The target is a dehydratase from an Actinomycetota bacterium: MTLISYCDLHVGLELPAQEFVFTRVDLIKYAGASGDFNVIHWNERVATEVGLPSVIAHGMLTMGTVIRVVTDWLGDPGKITSYSARFTRPIPVPDSDEGATIKVTAKITELLENNQAVISILAIHNDVTVLAKTVVTVTLAS

The starting binder is a nanobody, numbered sequentially along its chain: DVQLQESGGGLVQAGGSLRLSCAASGSIDGFDVKGWWRQAPGKEREFVARIMDMELEYLADSVKGRFTISIDSAENTLALQMNRLKPEDTAVYYCFAIGRHIYWGQGTQVTVSS

Backbone model:
Amino acid sequence: MTLISYCDLHVGLELPAQEFVFTRVDLIKYAGASGDFNVIHWNERVATEVGLPSVIAHGMLTMGTVIRVVTDWLGDPGKITSYSARFTRPIPVPDSDEGATIKVTAKITELLENNQAVISILAIHNDVTVLAKTVVTVTLAS
Amino acid sequence: DVQLQESGGGLVQAGGSLRLSCAASGSIDGFDVKGWWRQAPGKEREFVARIMDMELEYLADSVKGRFTISIDSAENTLALQMNRLKPEDTAVYYCFAIGRHIYWGQGTQVTVSS
């Protein structure tokens, strides 16, 4: 586990990029675990009838997955002091083994007092941004 | 459960405008996806517009540029602003809200005369 020190950070520092995949089974598992059984996450007929291209991933599943680009870098998710995101596009999850791939990058955008850093996350599905204003604040050791 | 009630339909000349409203018995903000279907006589129901998560709008190609969907949180209503109406927009318009269940109203008639 690599220790991240505040003094080694600079604005514009990029965190290691990651890719994450959602399959239809992943959505079923999340629905069961979270209790979020909105029909757009499992019923393709209804999803298409309301103008979606297919069944879509849960917004909260996406948020909880994408944060791994930060938590894997930190090694300790307890160092996160705030996390906010705004969903900008649905993520269609095809009925296939390939699923939907989310490409995630992140960078330091601010260095604050008290060893805090602000990280901006960019999440892309099929060349389209699916999260906006996704910002994480962490507190680091000197 | 929620009950949806459409209003604002009527007779209008081609090129005119109408604003449809959909009132809900509970908070409309509590549904992730809400929108409008329409059904013309002798045709299948078709998708018109939806808004997801209060801001992610999507409109059918046939109405893109002419119709606008919005939420008025102060009035607890979903709205469909219909401009540059054409005779082919004549239909019964249904509001829908999607959660664990599918909810829709009884519809409001829109008739566009040439």

All structures and changes in binding described here are computed predictions, unconfirmed by measurement.

Q: Are R50N, D53F and L56K, all in the binder's CDR2, favourable or unfavourable for binding?

A: Strongly unfavourable, by prediction. Asn50 keeps the hydrogen bond to the backbone of target Val50 but loses arginine's packing there. Phe53 reaches target Phe87, while Lys56 gives up leucine's contacts with target Phe87 and Thr88 and sits near target Arg89, which may repel it. CDR1 also loses contacts. The starting design remains the parent, the best so far.

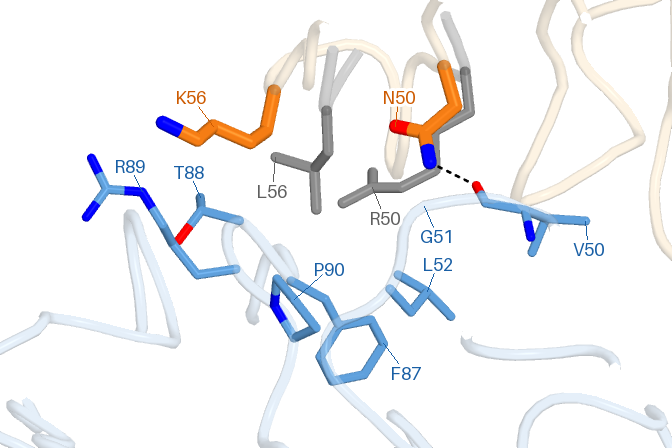
R50N and L56K near target Val50, Phe87 and Arg89, with old side chains gray, new ones orange and target residues blue. Dashes in these pictures mark polar contacts in a single prediction; some don't hold up in repeat predictions, and the text doesn't count them.

Q: How do D53N in CDR2, with F96L and G99F in CDR3, affect recognition of the target?

A: Predicted recognition suffers greatly. Asn53 only grazes target Phe87, and Phe99 keeps glycine's backbone hydrogen bond to target Val39. Leu96 loses phenylalanine's contact with target Val50, and packing loosens at binder Phe47, Arg50 and Ile98. A thinner hydrophobic core may be responsible.

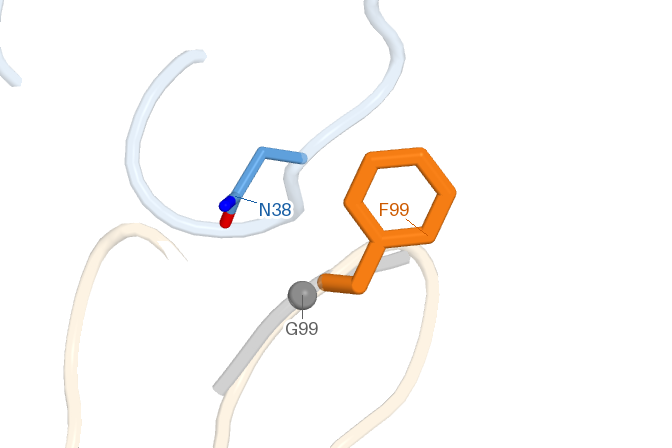
G99F beside target Asn38.

Q: Would you expect E55Y, F96W and R100T to destabilise the complex?

A: Yes, severely, in the model, and the mutant cannot be placed reliably. In the parent, Glu55 forms a salt bridge with target Arg86, Phe96 rests on target Val50, and Arg100 contacts target Gly35 and Phe37. Tyrosine cannot supply the charge, and tryptophan may be too bulky.

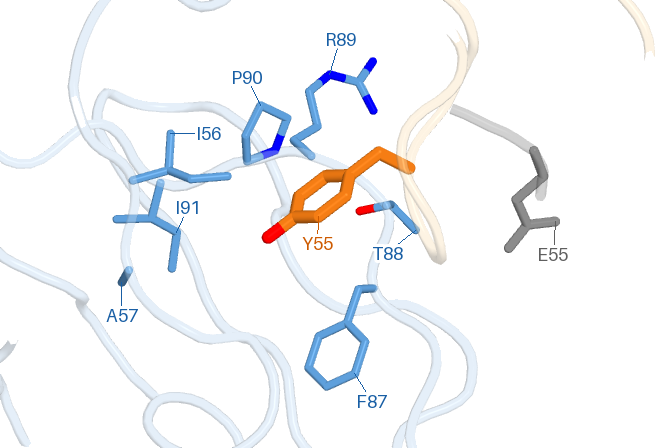
E55Y overlaid on the parent's pose, near target Phe87, Arg89 and Pro90.

Q: Do R50I, F96M and I98Y help or hinder binding?

A: Neither; the prediction looks neutral, and the parent stays. The binder shifts position, with Ile50 now against target Leu52 and Met96 still on target Val50. Tyr98 loses a backbone hydrogen bond to target Asn38 but adds packing with target Val39. Gains and losses seem to balance.

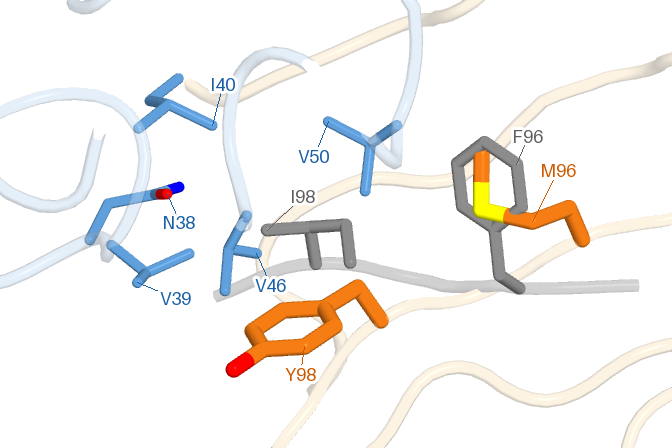
I98Y and F96M among target Val39, Val46 and Val50.

Q: What happens to recognition with L56S, F96M and G99M?

A: It is predicted to fall sharply, with no dependable binding arrangement. Met96 was tolerated in the previous mutant, so suspicion leans toward the others. Serine offers little to replace Leu56 against target Phe87 and Thr88, and methionine adds bulk where Gly99 meets target Val39.

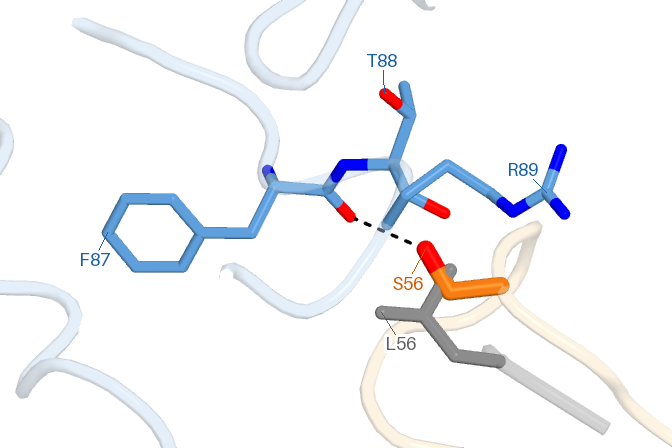
L56S beside target Phe87, Thr88 and Arg89.

Q: Would L56F, Y58S and R100I make the complex less stable?

A: Yes, it is likely destabilised. Phe56 keeps leucine's contacts, but the short Ser58 no longer reaches target Gly51. Ile100 still touches target Phe37 but cannot make arginine's hydrogen bond to the backbone of target Gly35. Binder Asp32 also loses its bond to target Asn38, so the cost may be shared.

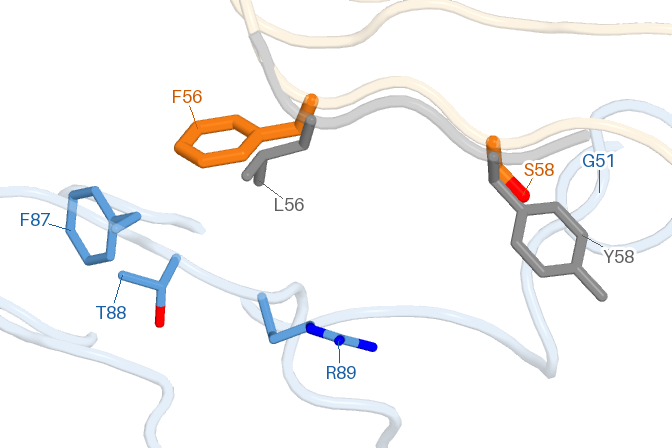
L56F and Y58S near target Gly51, Phe87 and Thr88.

Q: Is the CDR2 combination R50L, E55D and Y58T favourable or unfavourable?

A: Very unfavourable, as computed, and the binder's placement becomes uncertain. Leucine cannot make Arg50's hydrogen bond to target Val50, and threonine is much smaller than the Tyr58 lying against target Gly51. Asp55 keeps its charge but may be too short to reach target Arg86.

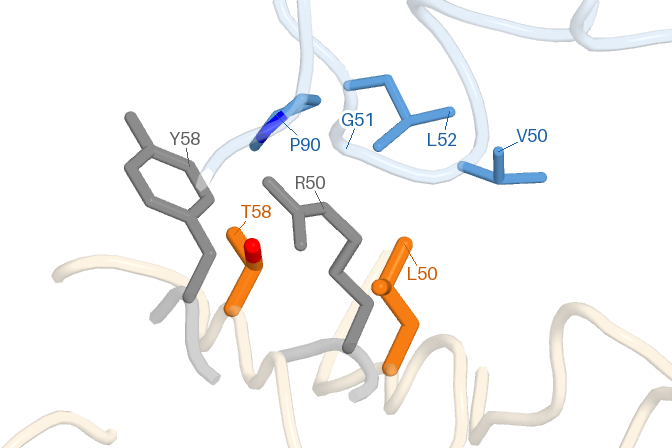
R50L and Y58T near target Val50, Gly51 and Leu52.

Q: Can you help me understand how M52L, L56M and R100T affect recognition?

A: Predicted recognition improves, and this mutant becomes the parent. Binder Leu52 keeps methionine's contacts with target Ile56 and Pro90, though not with target Leu52. Met56 extends its packing from target Phe87 and Thr88 to Arg89, perhaps because a flexible chain lies well along that surface. Thr100 only brushes the target, so arginine's contacts there appear dispensable. Binder Arg50 moves its hydrogen bond to target Gly51. No single mutation can take the credit.

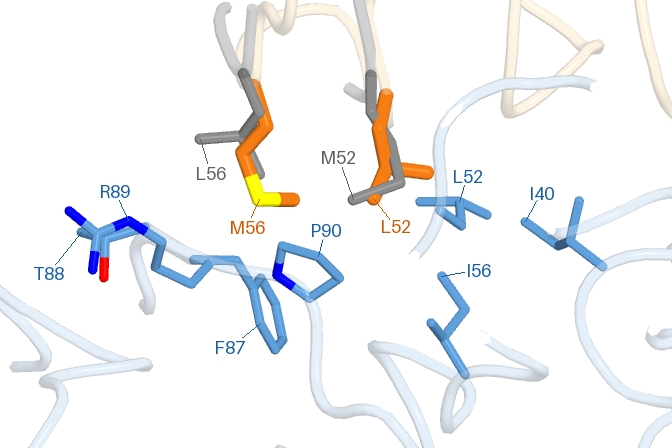
M52L and L56M against target Ile56, Phe87, Arg89 and Pro90.

Q: Would you expect V33Y, L52F and Y58S to destabilise the complex?

A: Yes, a large loss is predicted, with no trustworthy pose. The parent's Val33 sits against target Ile40 and Val50, and its Leu52 against target Ile56 and Pro90. Aromatic rings may overfill these sites, while serine again removes the ring beside target Gly51.

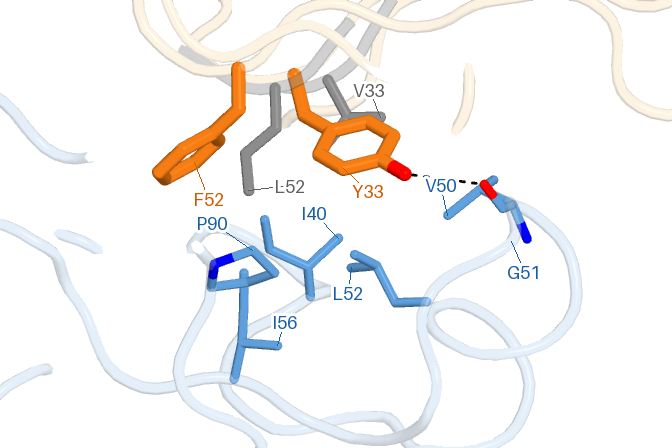
V33Y and L52F near target Ile40, Val50, Ile56 and Pro90.

Q: Are R50W, L52I and M56Y good or bad for binding?

A: The model finds them highly unfavourable and cannot settle on an arrangement. Rigid rings replace the flexible Arg50, bonded to target Gly51, and Met56, lying along target Phe87 to Arg89. Those rings, or isoleucine's branching beside target Pro90, may fit poorly.

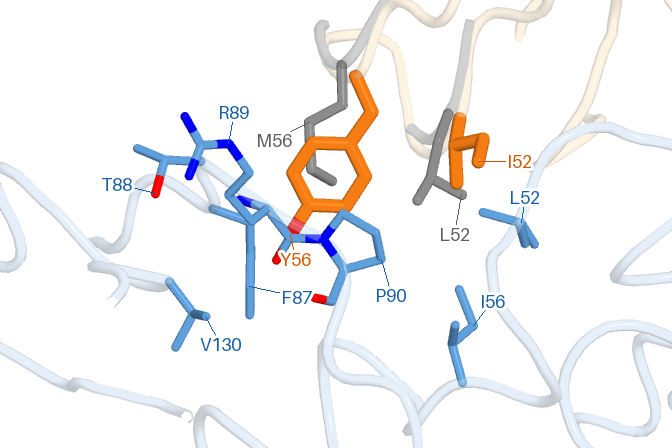
M56Y and L52I overlaid on the parent's pose, near target Ile56, Phe87 and Pro90.

Q: How well is the target recognised after R50Y, L52S and F96E?

A: Far less well, by prediction, and the pose is unresolved. Tyrosine replaces the arginine bonded to target Gly51, serine puts a small polar group by target Ile56 and Pro90, and glutamate brings charge to target Val50. Burying these polar groups against hydrophobic residues is probably costly.

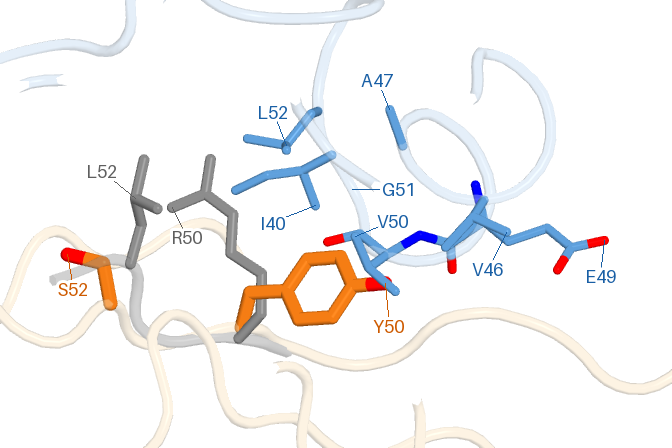
R50Y and L52S overlaid on the parent's pose, near target Val50, Gly51 and Leu52.

Q: Would D32N, Y58W and G99E weaken the complex?

A: Yes, predicted stability falls. In CDR1, Asn32 keeps the hydrogen bond to target Asn38 and removes a negative charge near target Asp36. However, Trp58 only skims target Gly51, and Glu99 trades its backbone bond with target Val39 for one with Asn38, which binder Ile98 loses. This CDR3 rearrangement may outweigh the charge relief.

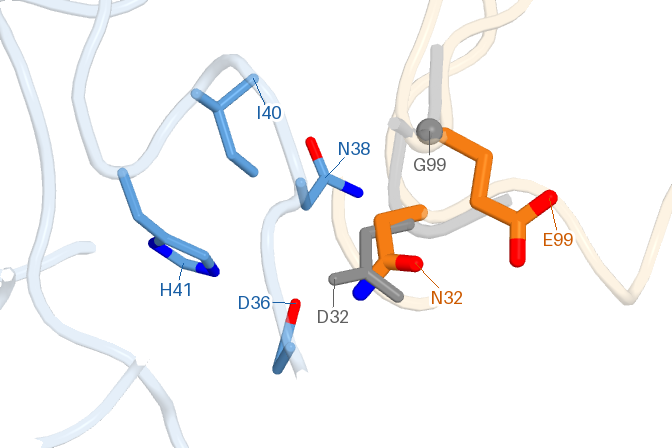
D32N and G99E near target Asp36 and Asn38.

Q: Are D32S, I98V and I102L favourable or unfavourable?

A: Favourable, by prediction, and this mutant becomes the parent. Ser32 bonds to target Asn38 without aspartate's like charge beside target Asp36. Val98 retains its contacts with target Asn38 and Val50 and adds Ile40, while Leu102 stays on target Val46. Binder Tyr58 leaves target Gly51. Less repulsion and a snugger CDR3 are plausible causes, though untested separately.

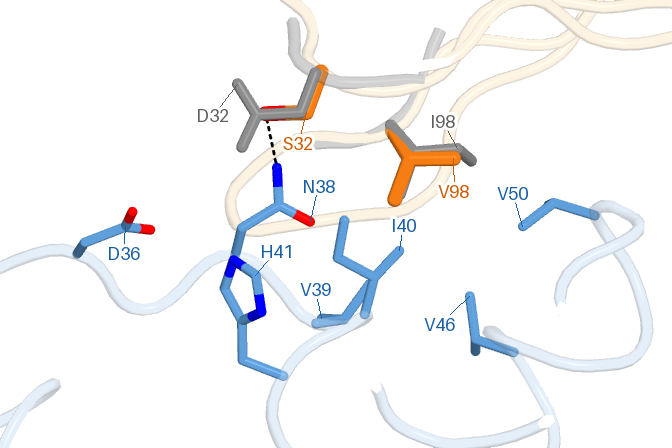
I98V and D32S among target Asp36, Asn38, Ile40 and Val50.

Q: What do S32K, F96A and T100A do to recognition?

A: It is predicted to suffer badly. Lys32 gains a salt bridge with target Asp36 and a hydrogen bond to target His41, and Ala100, like threonine, makes only slight contact. But Ala96 no longer reaches target Val50, and binder Arg45 loses its salt bridge with target Glu49. New polar contacts apparently cannot repay these losses.

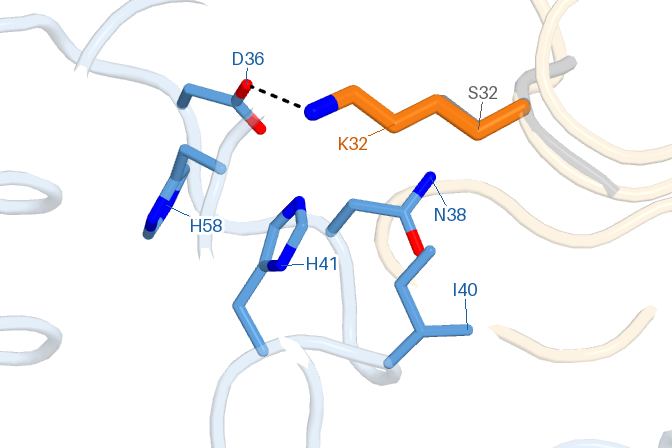
S32K near target Asp36, Asn38 and His41.

Q: Would you expect I28V, K34M and G99D to destabilise the complex?

A: No, stability likely stays the same, and the parent is kept. CDR1 positions 28 and 34 make no lasting target contact before or after. Asp99 preserves the backbone bond to target Val39, so glycine seems not to be essential. Binder Val98 loses contacts with target Asn38 and Ile40, perhaps offset by new packing nearby.

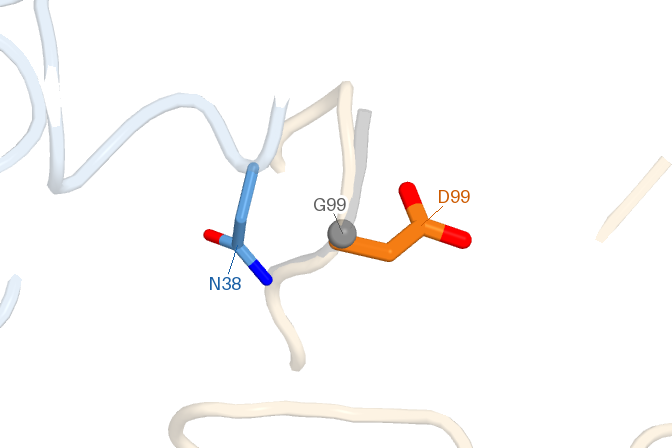
G99D beside target Asn38.

The best design carries M52L, L56M, R100T, D32S, I98V and I102L. It is predicted to bind far better than the start, with a confidently modelled interface: DVQLQESGGGLVQAGGSLRLSCAASGSIDGFSVKGWWRQAPGKEREFVARILDMEMEYLADSVKGRFTISIDSAENTLALQMNRLKPEDTAVYYCFAVGTHLYWGQGTQVTVSS

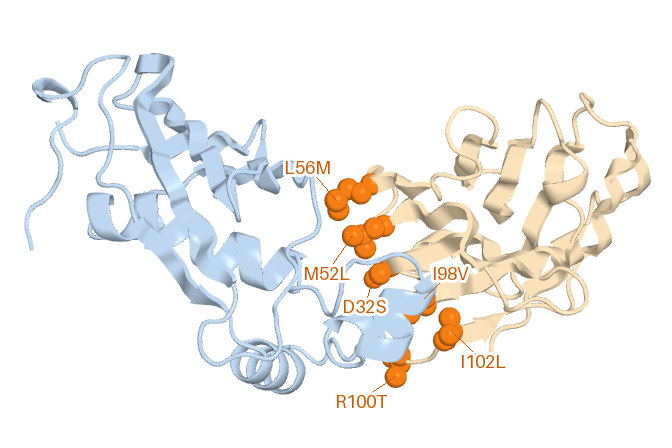
The final complex, with the target pale blue, the binder pale orange and side chains that differ from the start as orange spheres.

The predictions favour hydrophobic cover for target Ile40, Val46 and Val50, supplied by binder Val33, Phe47, Phe96, Val98 and Leu102. Position 96 seems to need phenylalanine or possibly methionine. On the neighbouring patch, they favour binder Leu52 against target Ile56 and Pro90, and a flexible Met56 along target Phe87 to Arg89.

Around this core, the favoured design has a small, neutral Ser32 bonding to target Asn38, and backbone bonds from positions 98 and 99 to target Asn38 and Val39. Binder Trp37 and Arg50 bond to the target's backbone, while Arg45 and Glu55 pair with target Glu49 and Arg86.

Because mutations came in groups, the cautions are inferences: avoid like charges beside target Asp36 or Arg89, small or charged residues at binder position 96, polar residues at 52 or 56, and aromatic rings at 33, 50 or 52.